# A minibinder against a DUF968 domain-containing protein

The target was a DUF968 domain-containing protein, of which the sequence below may represent a single domain. Its binding site combined helical surfaces with neighboring loops, and it faced a 63-residue minibinder.

Target sequence: MSKTKEEKKHLERVASLGCIVCRNSGRYDIPAEVHHIRNGAGIGRRNSHFETIPLCPAHHRTGGVGIAFHAAPRTFESIYGTERELLKQVQEILSS

Starting binder sequence: QPHYEPDPNDPLYQAMVAELKAAYREYMLKHKGSEEAYKKFVQAMNKIKVKYHKKGLYVEVPQ

Predicted complex (target, then binder):
Amino acid sequence: MSKTKEEKKHLERVASLGCIVCRNSGRYDIPAEVHHIRNGAGIGRRNSHFETIPLCPAHHRTGGVGIAFHAAPRTFESIYGTERELLKQVQEILSS
Amino acid sequence: QPHYEPDPNDPLYQAMVAELKAAYREYMLKHKGSEEAYKKFVQAMNKIKVKYHKKGLYVEVPQ
Repeated sequence: MSKTKEEKKHLERVASLGCIVCRNSGRYDIPAEVHHIRNGAGIGRRNSHFETIPLCPAHHRTGGVGIAFHAAPRTFESIYGTERELLKQVQEILSS
Repeated sequence: QPHYEPDPNDPLYQAMVAELKAAYREYMLKHKGSEEAYKKFVQAMNKIKVKYHKKGLYVEVPQ
């Protein structure tokens, strides 16, 4: 099933912010991949396209422990904020 | 497959995380937005990871 027009538009808006971790550190417009929040839903459902955050490749996958979410999720969240905290920041930016 | 995340009760892991957090907080408080400061912050994080790898903590180190 393809994404709805609304879902696709939202994912494009999320990606256009640049990496949220880089943005919080004062580095704007760093190219980002879309990361679907996996934590906190409790249902085992993969993800809503509306619960997404933008992460650059380094913070998403390739930066290693202490940088990339997928290398060490607890370490990442300890340093940069939880997925839900970052999601809230993204949603606030998009709503302003 | 493993995320290379050590046991959260391991004292070496806890010490490494504390140093990583401190490096990030210093960057955010003093030099947020500076390209030079960001590069130094990344270098500091990499040095911390190398330090703890040498102490026997299984962490990926930069190539």

The target's site included a polar stretch from Asn24 to Arg27, a largely nonpolar loop from Gly64 to Ile67, and a helix bearing Arg74, Thr75, Ser78, Ile79 and Tyr80. All structures and binding effects described here were predicted, and none was measured. Each trial made one edit to the baseline, the best design up to that point.

## The target helix and its neighboring loop

Trial 1 made p.Tyr24Ile in the binder's first helix, and the edit was predicted to reduce binding sharply. Tyr24 had rested against target Ile79 and Tyr80. The variant could not be placed reliably on the target, so its contacts were unknown. Isoleucine branches close to the backbone, which may have suited this helical position poorly.

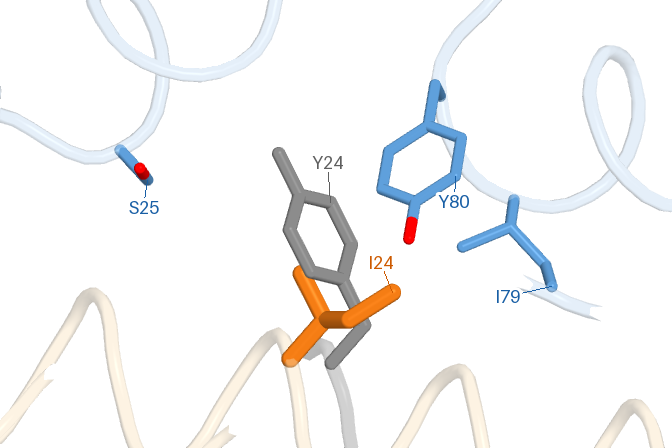
The p.Tyr24Ile edit, with the old side chain in gray, the new one in orange, and target Ser25, Ile79 and Tyr80 in blue. Here and below, any dashes link polar atoms that lie close in one sampled model; the text counts only contacts that most of the models share.

In trial 2, the p.Tyr13Ile variant lost heavily to the baseline on predicted affinity. Tyr13, also in the binder's first helix, had formed a hydrogen bond with target Thr75. An isoleucine side chain cannot make that bond, a plausible cause of the loss, although there was again no dependable model of the complex to inspect.

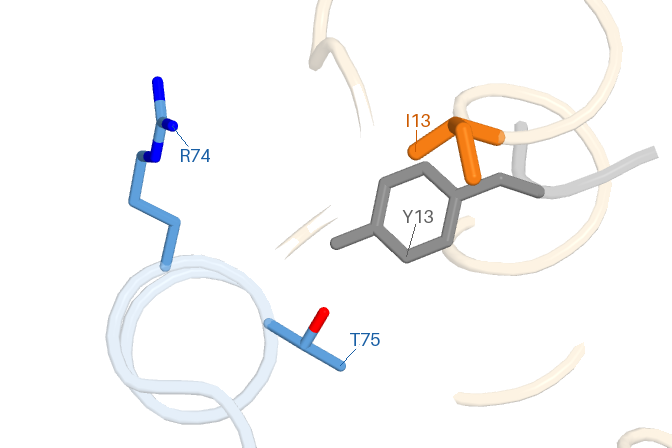
The p.Tyr13Ile edit beside target Arg74 and Thr75.

After p.Met45Phe in trial 3, the binder was expected to hold the target about as tightly as the baseline did. From the second helix, either side chain lay against target Gly66 and Ile67, suggesting that the ring offered this loop little beyond what methionine supplied. Met45 stayed.

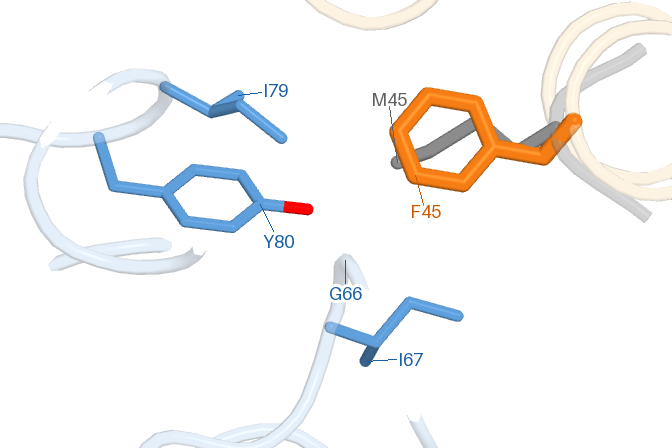
The p.Met45Phe edit with target Gly66, Ile67, Ile79 and Tyr80.

Trial 4 assessed p.Tyr24Leu, and the computed verdict was neutral. Leucine kept the contact with target Tyr80 but not with Ile79, while binder Lys21 drew away from target Ser78. Tyr24 was retained, though its ring and hydroxyl appeared dispensable. Since leucine and isoleucine are isomers, the contrast with trial 1 pointed to side-chain shape or helix preference rather than size.

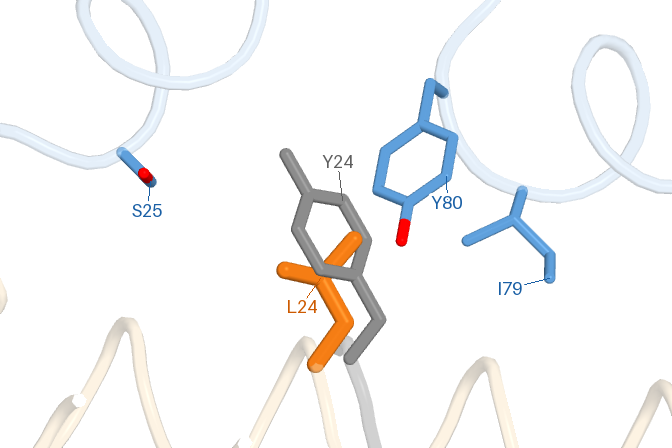
The p.Tyr24Leu edit with target Ser25, Ile79 and Tyr80.

## The polar stretch around target Arg27

In trial 5, the modelled affinity of the p.Tyr38Gln variant improved greatly over the baseline. Tyr38, in the binder's second helix, had leaned on target Arg27, whereas glutamine only grazed it. Elsewhere, binder Tyr13 gained contact with target Arg74, and binder Leu29 with target Ser25. Binder Tyr27 and Lys32 eased off Ser25, and binder Met28 left target Asn24.

Removing the bulky ring may have let the binder settle differently across the site, since the local contact alone did not explain the gain. The edit was carried forward.

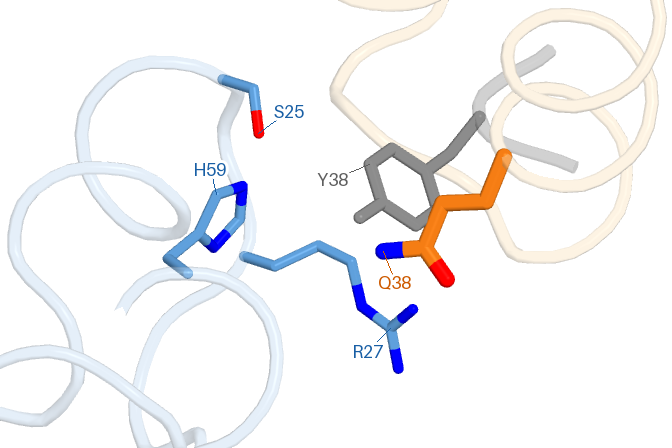
The p.Tyr38Gln edit with target Ser25, Arg27 and His59.

With p.Lys32Pro in trial 6, the complex was predicted to form more readily. In the loop between the binder's helices, lysine had only brushed target Ser25, Gly26 and Arg27, and proline likewise skimmed Ser25 and Gly26. Such faint contacts explained little. Proline may have stiffened the loop, or removing a positive charge near Arg27 may have helped. Pro32 joined the baseline.

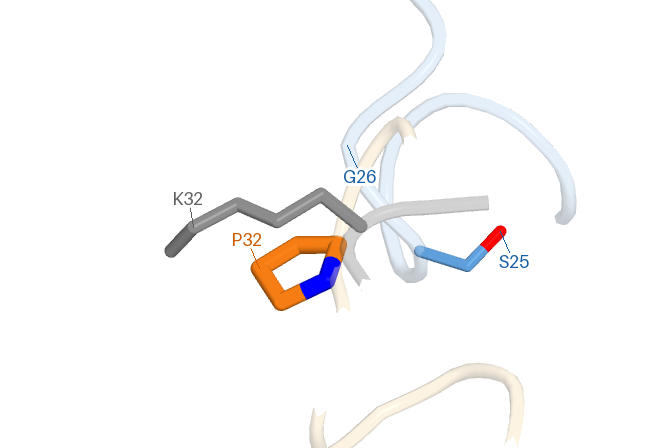
The p.Lys32Pro edit beside target Ser25 and Gly26.

## The margins of the interface

Trial 7 introduced p.Glu60Leu, which did not appreciably alter predicted binding. Glu60, in the binder's C-terminal loop, had scarcely reached target Val65, and leucine found no lasting partner. Neighboring binder Val59 settled against Val65 without evident benefit, and the edit was set aside.

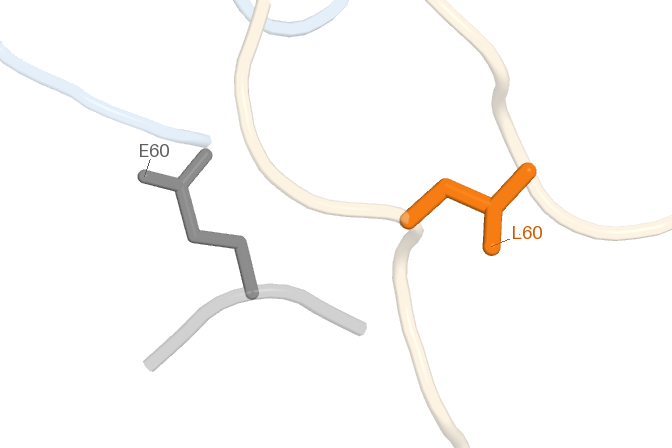
The p.Glu60Leu edit, with the old binder laid onto the new pose and no target residue close enough to be drawn.

In trial 8, the p.Gly33Asn variant tied with the baseline on computed affinity. This binder loop position kept its main-chain hydrogen bond to the backbone of target Ser25, and asparagine added contact with target Gly26 and Arg27. Binder Lys21, however, lost touch with target Ser78 and Ile79, possibly offsetting the addition. Gly33 remained.

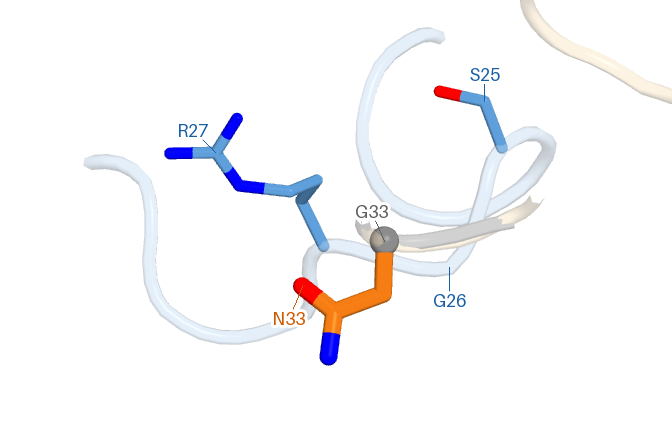
The p.Gly33Asn edit with target Ser25, Gly26 and Arg27.

After p.Lys21Arg in trial 9, the binder's predicted grip was about that of the baseline. Both residues reached from the first helix to lie along target Ser78 and Ile79, and arginine also formed a hydrogen bond to the Ser78 backbone. Surface hydrogen bonds compete with water, which may explain why this one brought no clear return. The edit was not kept.

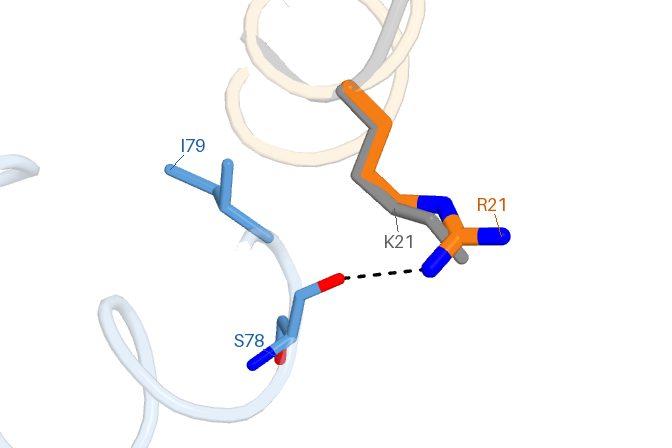
The p.Lys21Arg edit beside target Ser78 and Ile79.

## The binder's N-terminal loop

Trial 10 examined p.Pro8Glu, and the predicted effect was neutral. Binder Pro8 had sat against target Arg74, and glutamate preserved that contact while adding a salt bridge. The attraction may have been balanced by the cost of desolvating the charges or loosening the loop. The baseline kept proline.

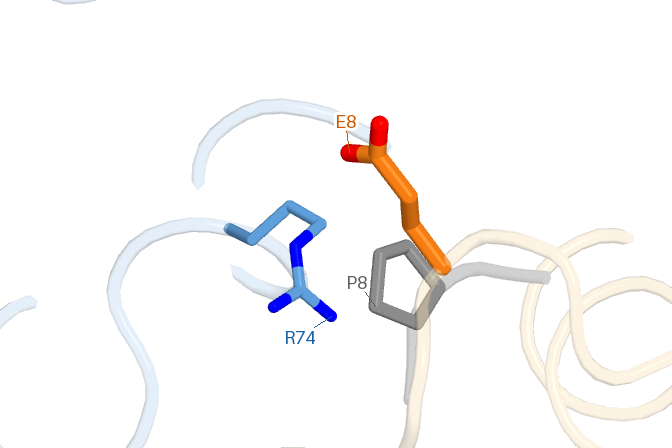
The p.Pro8Glu edit beside target Arg74.

In trial 11, the computed affinity of the p.Glu5Pro variant declined relative to the baseline. Binder Glu5 had nestled against target Ala72, Pro73 and Arg74, with hydrogen bonds to the backbone of Arg74 and Thr75 and to the Thr75 side chain. Proline made no persistent contact. Binder Pro6 also lost its backbone hydrogen bond to Arg74, and binder Tyr13 left Arg74 while gaining a bond to the Thr75 backbone.

A carboxylate suits the exposed amide groups at the start of a helix, so Glu5 probably capped the target helix in a way proline could not. Glutamate was retained.

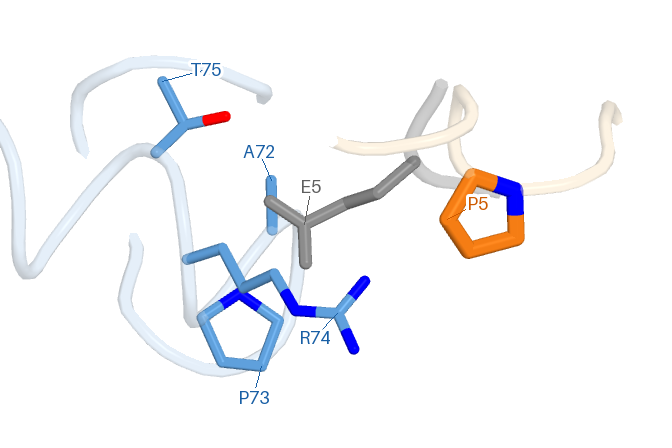
The p.Glu5Pro edit with target Ala72, Pro73, Arg74 and Thr75.

## The binder's C-terminal loop

With p.Glu60Asp in trial 12, the complex was expected to form about as readily as before. Where glutamate had only grazed target Val65, the shorter aspartate pressed against it and made a hydrogen bond to its backbone. The closer fit brought no clear advantage and was not adopted.

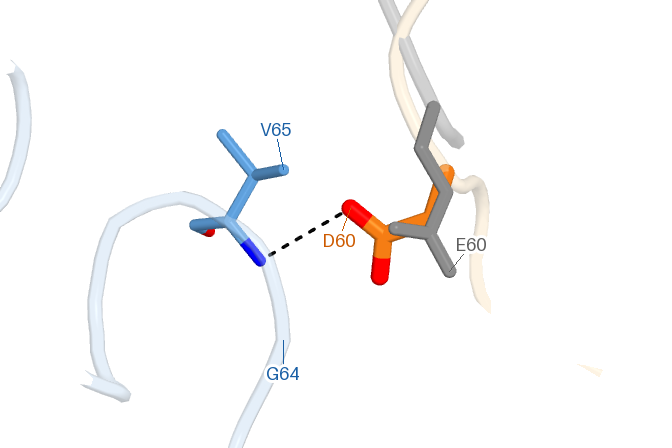
The p.Glu60Asp edit beside target Gly64 and Val65.

Trial 13 made p.Glu60Val, which left predicted binding essentially unchanged. Valine gave up the faint contact with target Val65, and binder Val59 engaged that residue, as it had in the leucine variant. With acidic and nonpolar residues performing alike, position 60 seemed to contribute little, and Glu60 stayed.

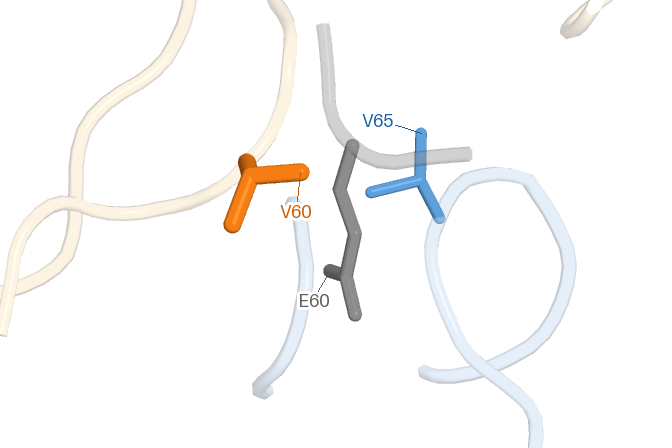
The p.Glu60Val edit beside target Val65.

## The faces of the binder's helices

In trial 14, the p.Met28Leu variant lost to the baseline on modelled affinity. Both side chains met target Ser25 from the first helix. Binder Tyr27 and Pro32 gained contact with Ser25, and binder Glu5 formed a salt bridge with target Arg74, while binder Met45 parted from target Ile67. These shifts did not clearly explain the decline, though unbranched methionine may have fitted the surface more easily. Met28 was kept.

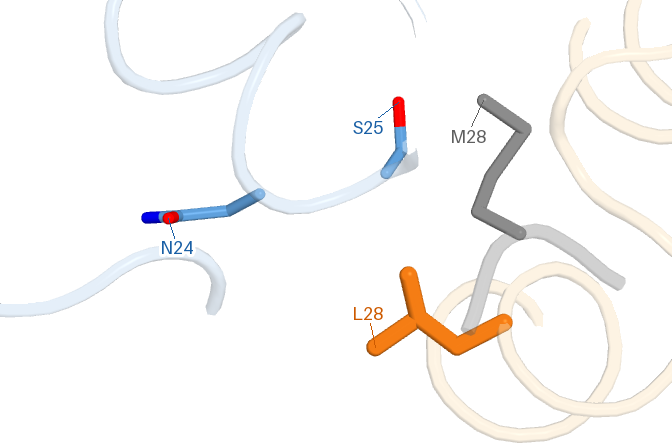
The p.Met28Leu edit beside target Asn24 and Ser25.

After p.Leu20Met in trial 15, the binder was predicted to hold the target more tightly than the baseline did. Leu20, in the first helix, had contacted target Ile79, and methionine reached both Ile79 and target Gly66. The longer, flexible side chain probably helped by spanning the target's helix and loop.

Binder Val59 also gained contact with target Val65. Binder Met45 again parted from target Ile67, making that separation an unlikely sole cause of the decline in trial 14. Met20 was carried forward.

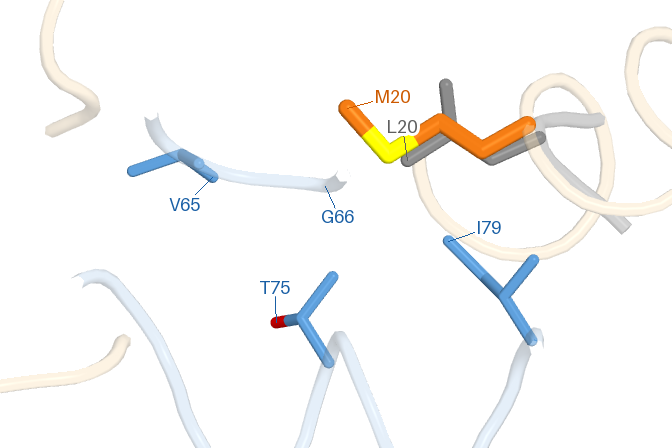
The p.Leu20Met edit with target Val65, Gly66, Thr75 and Ile79.

Trial 16 tested p.Lys49Met, with a neutral computed verdict. Lys49, in the second helix, had lain against target Val65 and bonded to its backbone, and methionine kept only the packing. Hydrogen bonds appeared from binder His3 to the target His70 backbone and from binder Tyr13 to target Arg74, perhaps compensating. Binder Met20 shifted from target Gly66 to Val65, and binder Lys21 left target Ser78. The baseline was unchanged.

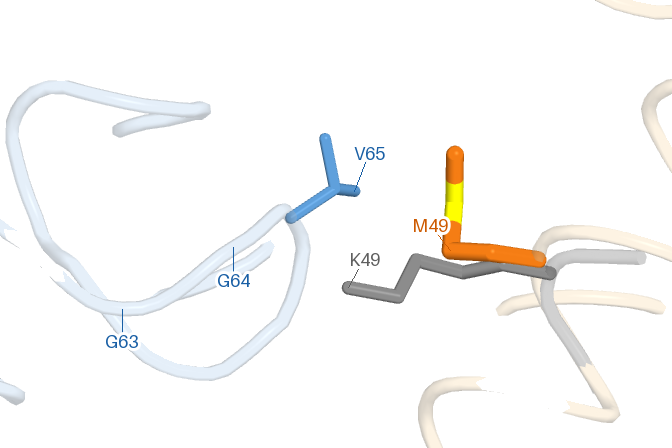
The p.Lys49Met edit with target Gly63, Gly64 and Val65.

Trial 17 repeated p.Lys21Arg, now alongside Met20, and predicted affinity was on par with the baseline. Arginine again preserved the contacts with target Ser78 and Ile79 and added a hydrogen bond to the Ser78 backbone. Its new neighbor apparently made that bond no more valuable, and lysine remained.

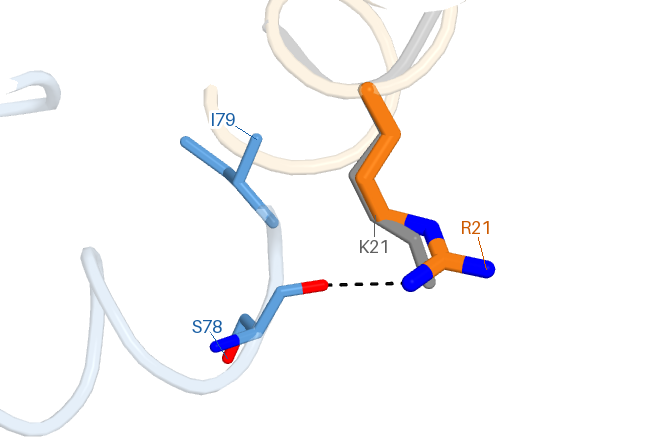
The p.Lys21Arg edit with target Ser78 and Ile79.

## The interface as a whole

The best design of the series combined p.Tyr38Gln, p.Lys32Pro and p.Leu20Met. Its predicted binding was far better than that of the starting design, and its interface was modelled with confidence.

Final binder sequence: QPHYEPDPNDPLYQAMVAEMKAAYREYMLKHPGSEEAQKKFVQAMNKIKVKYHKKGLYVEVPQ

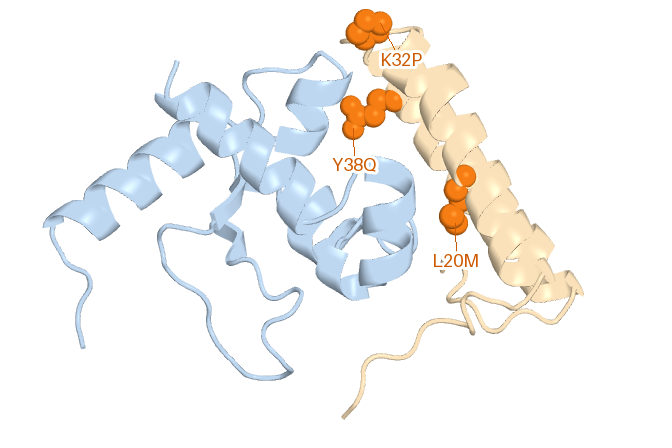
The final complex, with the target in pale blue, the binder in pale orange, and the side chains that differ from the start as orange spheres.

At the start of the target helix, the predictions favored hydrogen-bonding side chains on the binder: glutamate at position 5 for target Arg74 and Thr75, and tyrosine at 13 for Thr75. Further along, they favored nonpolar packing, with a flexible methionine at 20 spanning target Gly66 and Ile79, and tyrosine or leucine at 24 against target Tyr80. The target's nonpolar loop accepted methionine or phenylalanine at binder position 45, and lysine or methionine at 49.

Facing the polar stretch, the preferred binder residues were methionine at 28, proline at 32 and glutamine at 38, which formed a hydrogen bond with target Arg27 in the final model. Either glycine or asparagine at 33 supplied the backbone bond to target Ser25.

The predictions argued against isoleucine at binder positions 13 and 24, proline at 5, leucine at 28 and tyrosine at 38. They gave no clear reward for extra polar contacts from positions 8, 21 or 60, so an added hydrogen bond or salt bridge was not in itself a reason to prefer a design.